Student: What surface does this 74-residue minibinder cover on its target, the probable glycine cleavage system H protein from Nitrososphaerota?

The target sequence is: MSEIQFTKEHEWVLMKDNIALVGITDFAQKQLGDIVSVELPSVGNEFKQNDAMAIIDSIKASSDIYCPLDGKVVAINEELLQNPELINKSPFESGWIVKLEPSNISQLENLMTEEEYKKLIGED

The starting binder is: SDAAQEREIIRRYEQSVRYIKQRVQRLIERTGEVEEGEEALAEVLAHKEEKKERKLAQHRREAAERAARGGPPQ

The predicted pose of the binder on its target:
């Protein structure tokens, strides 16, 4: 089982069977407030690390979500089109955003551990 | 194509705007806070439009750079 990793932009990454499951953290969804809409990429889209790949709209703001690794989108969470609040209710489980097929696995070495992320957001 | 990608940016923006309006309207109906709901809606839509315009501008800039590299001298 891979450990969860994080970006400075508050995305999380969990590797499972060579596929990266990606979403935003509990800290990020709290900062955004009530999420009312998302814009998701298409399956087959390719992104570089730190490209804007999705948009999350809350009642306070419209925010870019950045791709954590070079890769290709192999699945999107279509439930978010009808139930975007899943990101608020279950950010690490039902609220996942995309699944990526990474093209450069070594980039995982540059992501933050949970301990490093907790220091970033002041929860250590 | 570059033109098709622009149309897709616009299409996703328009779909999202429709969905935001529906969600905020339901929130207003539930809370009765009409003025606050309408102000929040206007603010979120302004942010969405700004992001759409930035995405279109960036896409057009990148398309122009590709054309300049691959095309005859202008």

Tutor: Its two helices lie across target strands and neighbouring loop and helix residues, a patch mixing hydrophobic and acidic side chains. All structures and binding effects here are computed, so they are plausible guesses rather than measurements. Each variant is compared with the template, the best design so far.

Student: Binder S16, in helix 1, hydrogen-bonds to target S37. Does S16Y reduce binding?

Tutor: Yes, it reduces predicted binding. No reliable pose emerges, perhaps because the bulky ring cannot fit where serine makes its short bond.

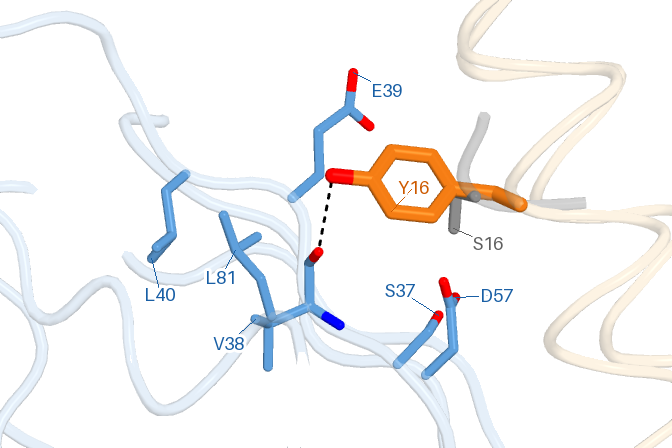
S16Y near target S37, E39 and L81, with the old side chain gray, the new one orange and target residues blue. The close-ups each come from a single predicted structure, whose polar contacts are dashed; some don't hold up in repeat predictions, and the text doesn't count them.

Student: Binder A40, in helix 2, grazes target I59. True or false: A40G makes a weaker binder.

Tutor: True, it is predicted to be weaker, and its placement becomes uncertain. Glycine removes the methyl group and probably loosens the helix.

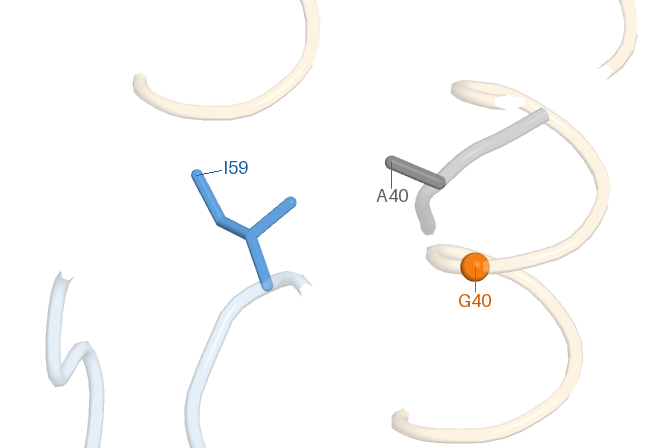
A40G beside target I59.

Student: Binder I20 rests on target V36 and D57. Binder K48 forms salt bridges with target E39 and D57 and touches S62. What does I20V/K48A do to predicted affinity?

Tutor: It falls, and the binder finds no settled position. Losing a positive charge beside two acids is a likely cause, but the two changes cannot be separated.

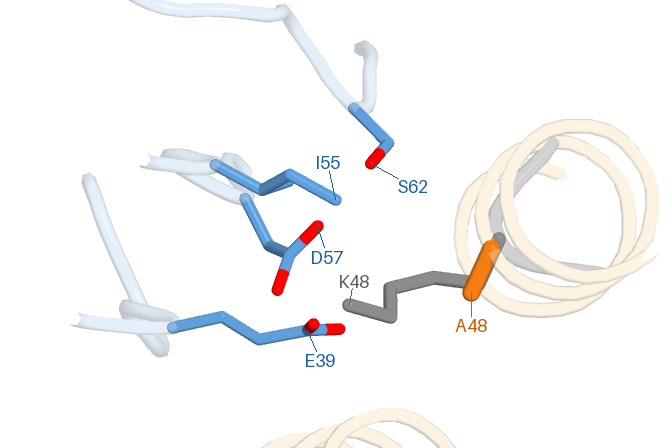
K48A laid onto the template's pose, near target E39, D57 and S62.

Student: Binder Y19, in helix 1, lies against target S37. Does Y19H cost us anything?

Tutor: No cost; predicted binding holds, and the template stays. Histidine only brushes target S37, suggesting that this contact contributes little in this pose.

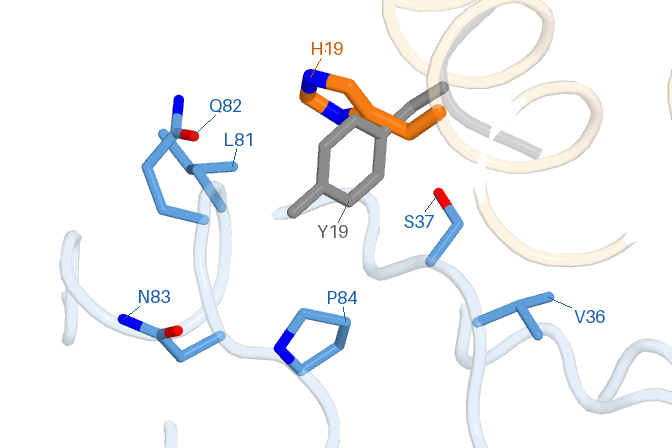
Y19H near target S37, L81 and Q82.

Student: S16M/A40M replaces the serine bonded to target S37 and the alanine grazing target I59. Tell me whether it affects binding.

Tutor: It seems to: modelled binding weakens, with no dependable pose. Either methionine could be crowding a spot suited to a small residue.

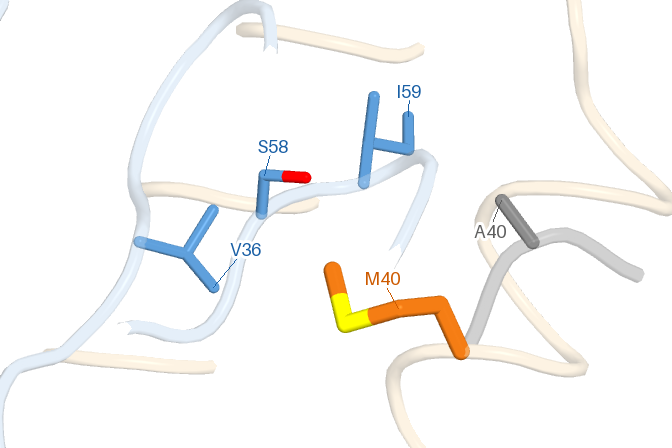
A40M near target V36, S58 and I59.

Student: Binder Y19 touches target S37, and binder V44, in helix 2, touches target I59 and K60. Does Y19S/V44D reduce binding?

Tutor: Yes, predicted binding drops, and the binder's position is unclear. Burying aspartate's charge may be costly, as may losing the ring.

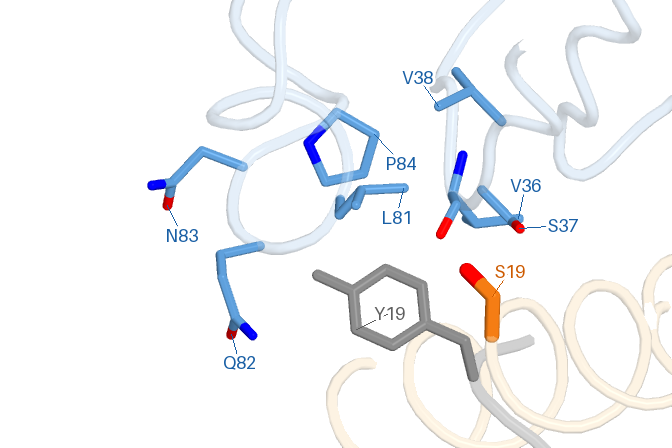
Y19S laid onto the template's pose, near target S37, L81 and Q82.

Student: Binder K51, in helix 2, contacts target I55, S62 and S63, bonding to the S62 backbone and pairing with D64. True or false: K51R makes a weaker binder.

Tutor: False, it is predicted to be far stronger and becomes the template. Arginine lies against target E39 and I55 and forms salt bridges with E39 and D57, probably because its broad guanidinium group can span both acids.

The pose shifts too. Binder Y19 now hydrogen-bonds to target Q82, and binder V24 and L27 meet target V36 and D34, respectively. Binder R12 and S16 lose their hydrogen bonds, and binder I20 leaves target D57.

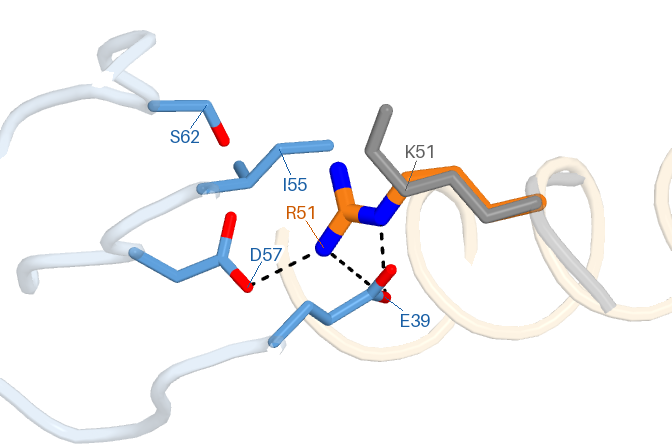
K51R near target E39, I55 and D57, with the old binder laid onto the new pose.

Student: Binder A40 now sits against target I59. Describe the change in predicted affinity from A40L.

Tutor: It falls sharply. Leucine reaches target V36 as well as I59, but the pose moves. Despite new contacts with target E39 and K60, binder Y19 loses its hold on target L81 and Q82. The larger side chain presumably levers the binder out of position.

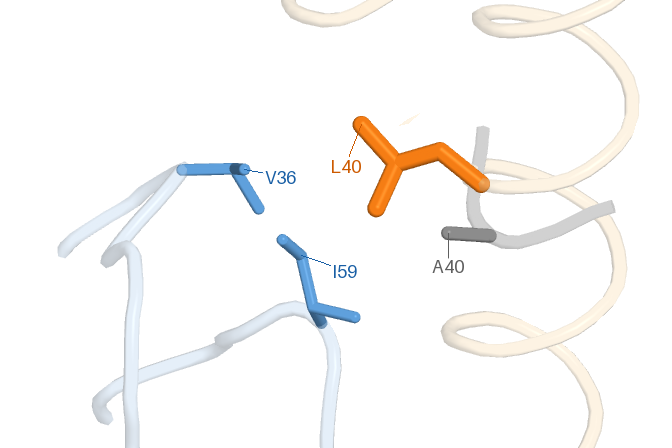
A40L beside target V36 and I59.

Student: Binder I20, in helix 1, now rests on target S37. Does I20M cost us anything?

Tutor: No, it gains predicted binding and is carried forward. Methionine touches both target V36 and S37, perhaps because it is flexible and unbranched. Binder R12, R26 and K48 gain polar links to target S42, E85 and D57, respectively, which may also help, although two helix 2 packing contacts go.

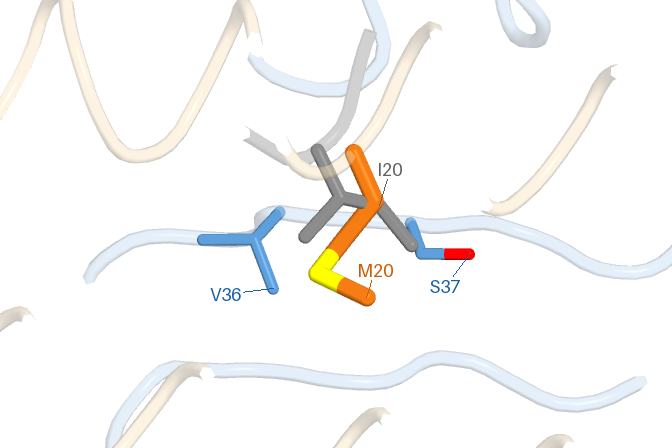
I20M beside target V36 and S37.

Student: Binder R51 pairs with target E39 and D57 and leans on I55. Tell me whether R51D affects binding.

Tutor: It seems to: predicted binding weakens greatly, leaving no trustworthy pose. The two target acids probably repel aspartate.

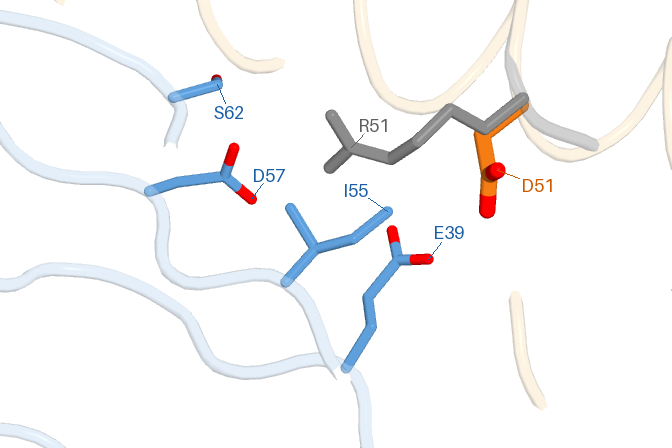
R51D laid onto the template's pose, near target E39, I55 and D57.

Student: Does R51L, replacing that same bridging arginine, reduce binding?

Tutor: Yes, modelled binding drops steeply, again without a clear pose. Leucine might suit target I55, but hydrophobic contact apparently cannot replace the salt bridges.

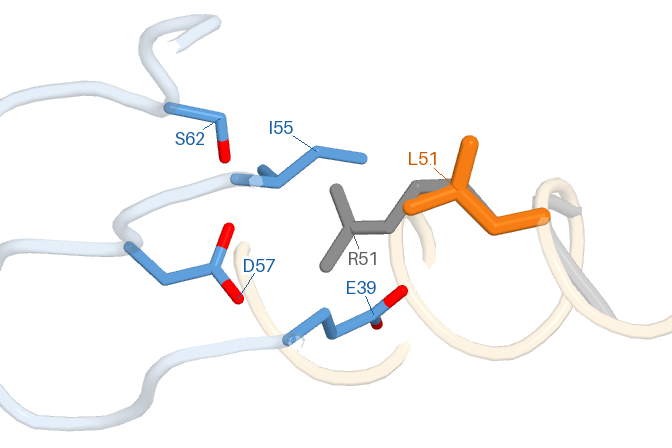
R51L laid onto the template's pose, near target E39, I55 and D57.

Student: Binder R12, early in helix 1, hydrogen-bonds to target S42. True or false: R12M makes a weaker binder.

Tutor: True, it is expected to be weaker. Methionine keeps no lasting contact, probably because its side chain cannot donate a hydrogen bond to that loop.

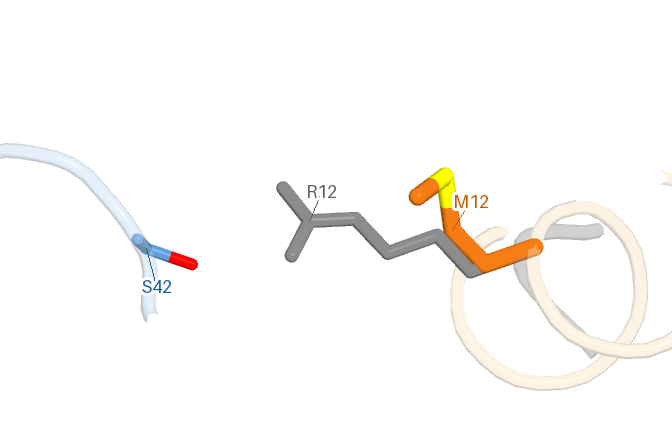
R12M near target S42.

Student: Binder M20 touches target V36 and S37. One turn along, binder R23 contacts target V36 and P84, bonds to the I35 backbone and pairs with E85. How does predicted affinity respond to M20T/R23A?

Tutor: It rises, and this variant becomes the template. Threonine keeps target S37, and alanine keeps target V36 and P84. Binder R26 gains a bond to the target Q82 backbone, while binder L27 and V44 reach target I59 and V36, respectively. Smaller side chains may let the helices settle closer, though neither change can be credited alone.

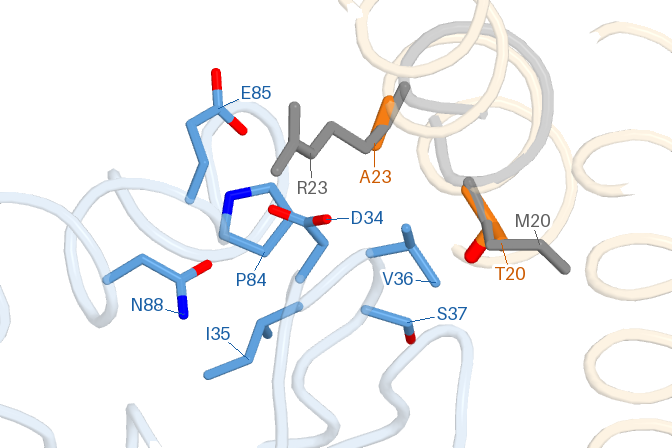
M20T/R23A near target V36, S37, P84 and E85.

Student: Binder R30, late in helix 1, forms a salt bridge with target D34. Does R30M cost us anything?

Tutor: No cost; computed binding holds, and the template keeps arginine. Methionine makes no stable contact, so the bridge seems dispensable, perhaps because water competes for it.

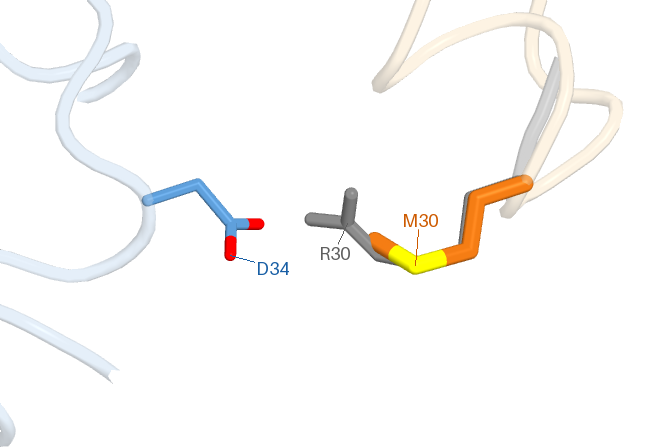
R30M near target D34.

Student: Binder R26 bonds to the target Q82 backbone and pairs with target E85. Binder H47, in helix 2, skims target S62. Tell me whether R26I/H47Y affects binding.

Tutor: It seems to: predicted binding weakens severely. Tyrosine settles against target S62, but isoleucine holds nothing, and binder A23 leaves target P84. Losing arginine's polar links is the likelier cause, though tyrosine may share the blame.

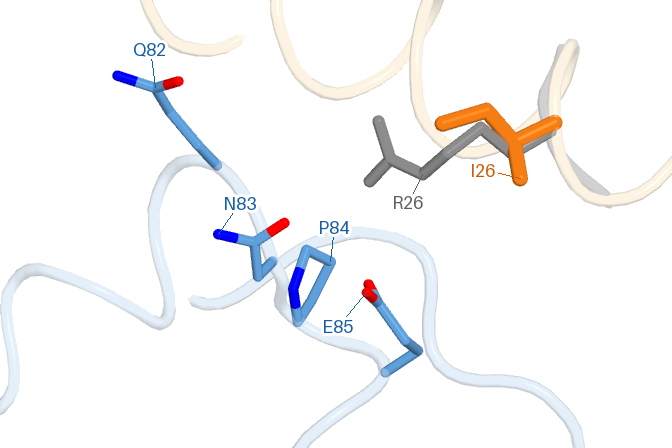
R26I near target Q82, P84 and E85.

Student: Binder L27 touches target D34 and I59. Binder K48 hydrogen-bonds to target S37 and pairs with E39 and D57. Does L27V/K48E reduce binding?

Tutor: Yes, it reduces predicted binding. Valine keeps both contacts, and glutamate still bonds to target S37, but the salt bridges give way to a like charge near target D57. Binder E36 gains contact with target I59, while binder R12 and Y19 lose hydrogen bonds. The charge reversal is the probable cause, but it is not tested alone.

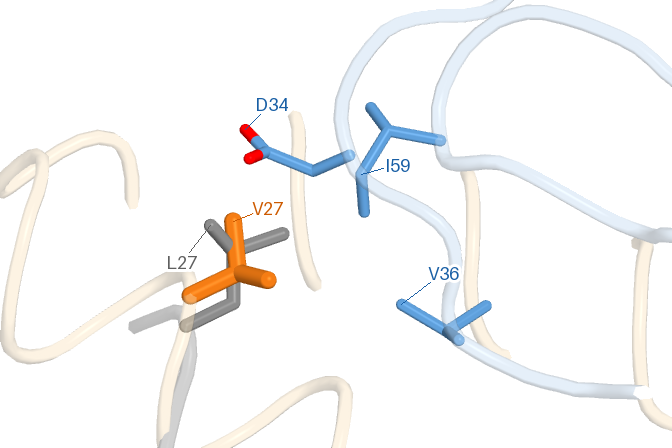
L27V near target D34, V36 and I59.

Student: Binder R51 still bridges target E39 and D57 and touches I55. True or false: R51N makes a weaker binder.

Tutor: True, it is modelled as weaker. Asparagine hardly reaches target E39 and I55, and binder V44 leaves target V36. A short, neutral side chain seems a poor partner for the acids.

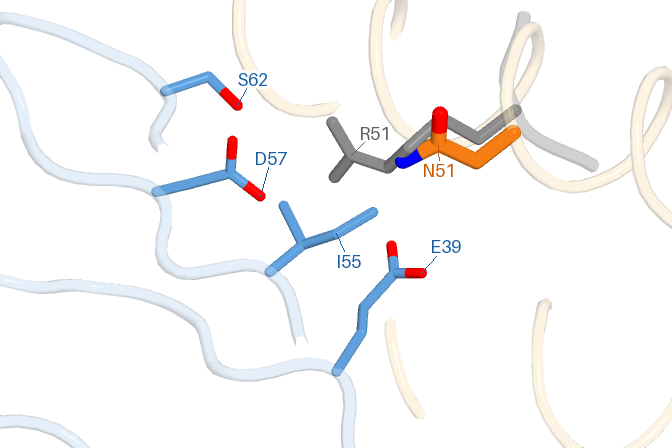
R51N near target E39, I55 and D57.

Student: Binder A63, far along helix 2, has no persistent target contact. Describe the change in predicted affinity from A63V.

Tutor: It holds steady, and the template is unchanged. Valine makes no regular contact either, presumably because it lies outside the interface.

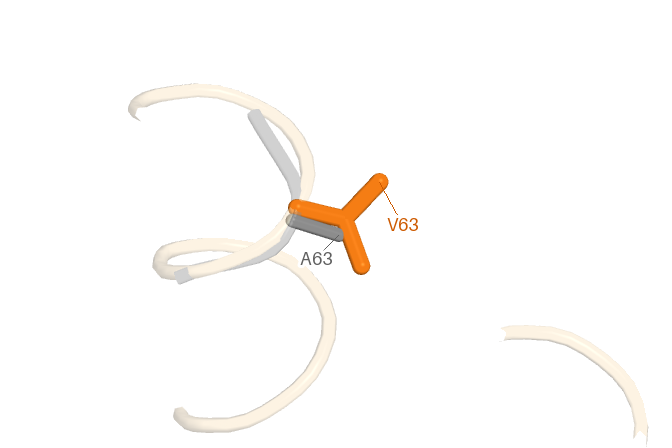
A63V, with no target residue close enough to draw.

Student: Which design is best overall?

Tutor: The one carrying I20T/R23A/K51R, predicted to bind far better than the start, with a confidently modelled interface.

Its sequence is: SDAAQEREIIRRYEQSVRYTKQAVQRLIERTGEVEEGEEALAEVLAHKEERKERKLAQHRREAAERAARGGPPQ

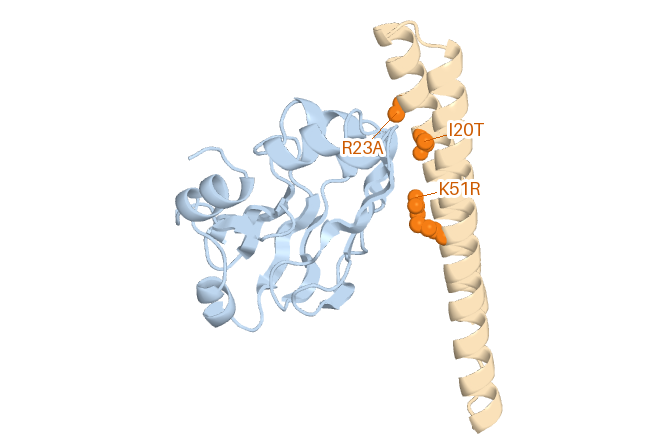
The final complex, with the target pale blue, the binder pale orange and side chains that differ from the start as orange spheres.

Student: What does this target want from a binder?

Tutor: Above all, the predictions favor positive charge facing target E39 and D57. Arginine at binder position 51 beats every alternative tried, with binder K48 also pairing with both acids and binder K55 with E39. On helix 1, they favor a hydrogen-bond donor such as R12 for the target loop at L40 and S42, and probably R26 for target Q82 and E85.

Between these polar anchors, they favor compact packing: binder A23, V24 and V44 around target V36, binder L27 and A40 on target I59, and binder Y19 against target L81 and Q82. Binder T20 and A23 are supported as a pair, and position 40 prefers alanine to glycine or leucine. Binder positions 30 and 63 tolerate the changes tried.

The predictions argue against bulk at binder positions 16 and 40, against neutral or acidic residues at 51 and, less certainly, against acids at 44 and 48.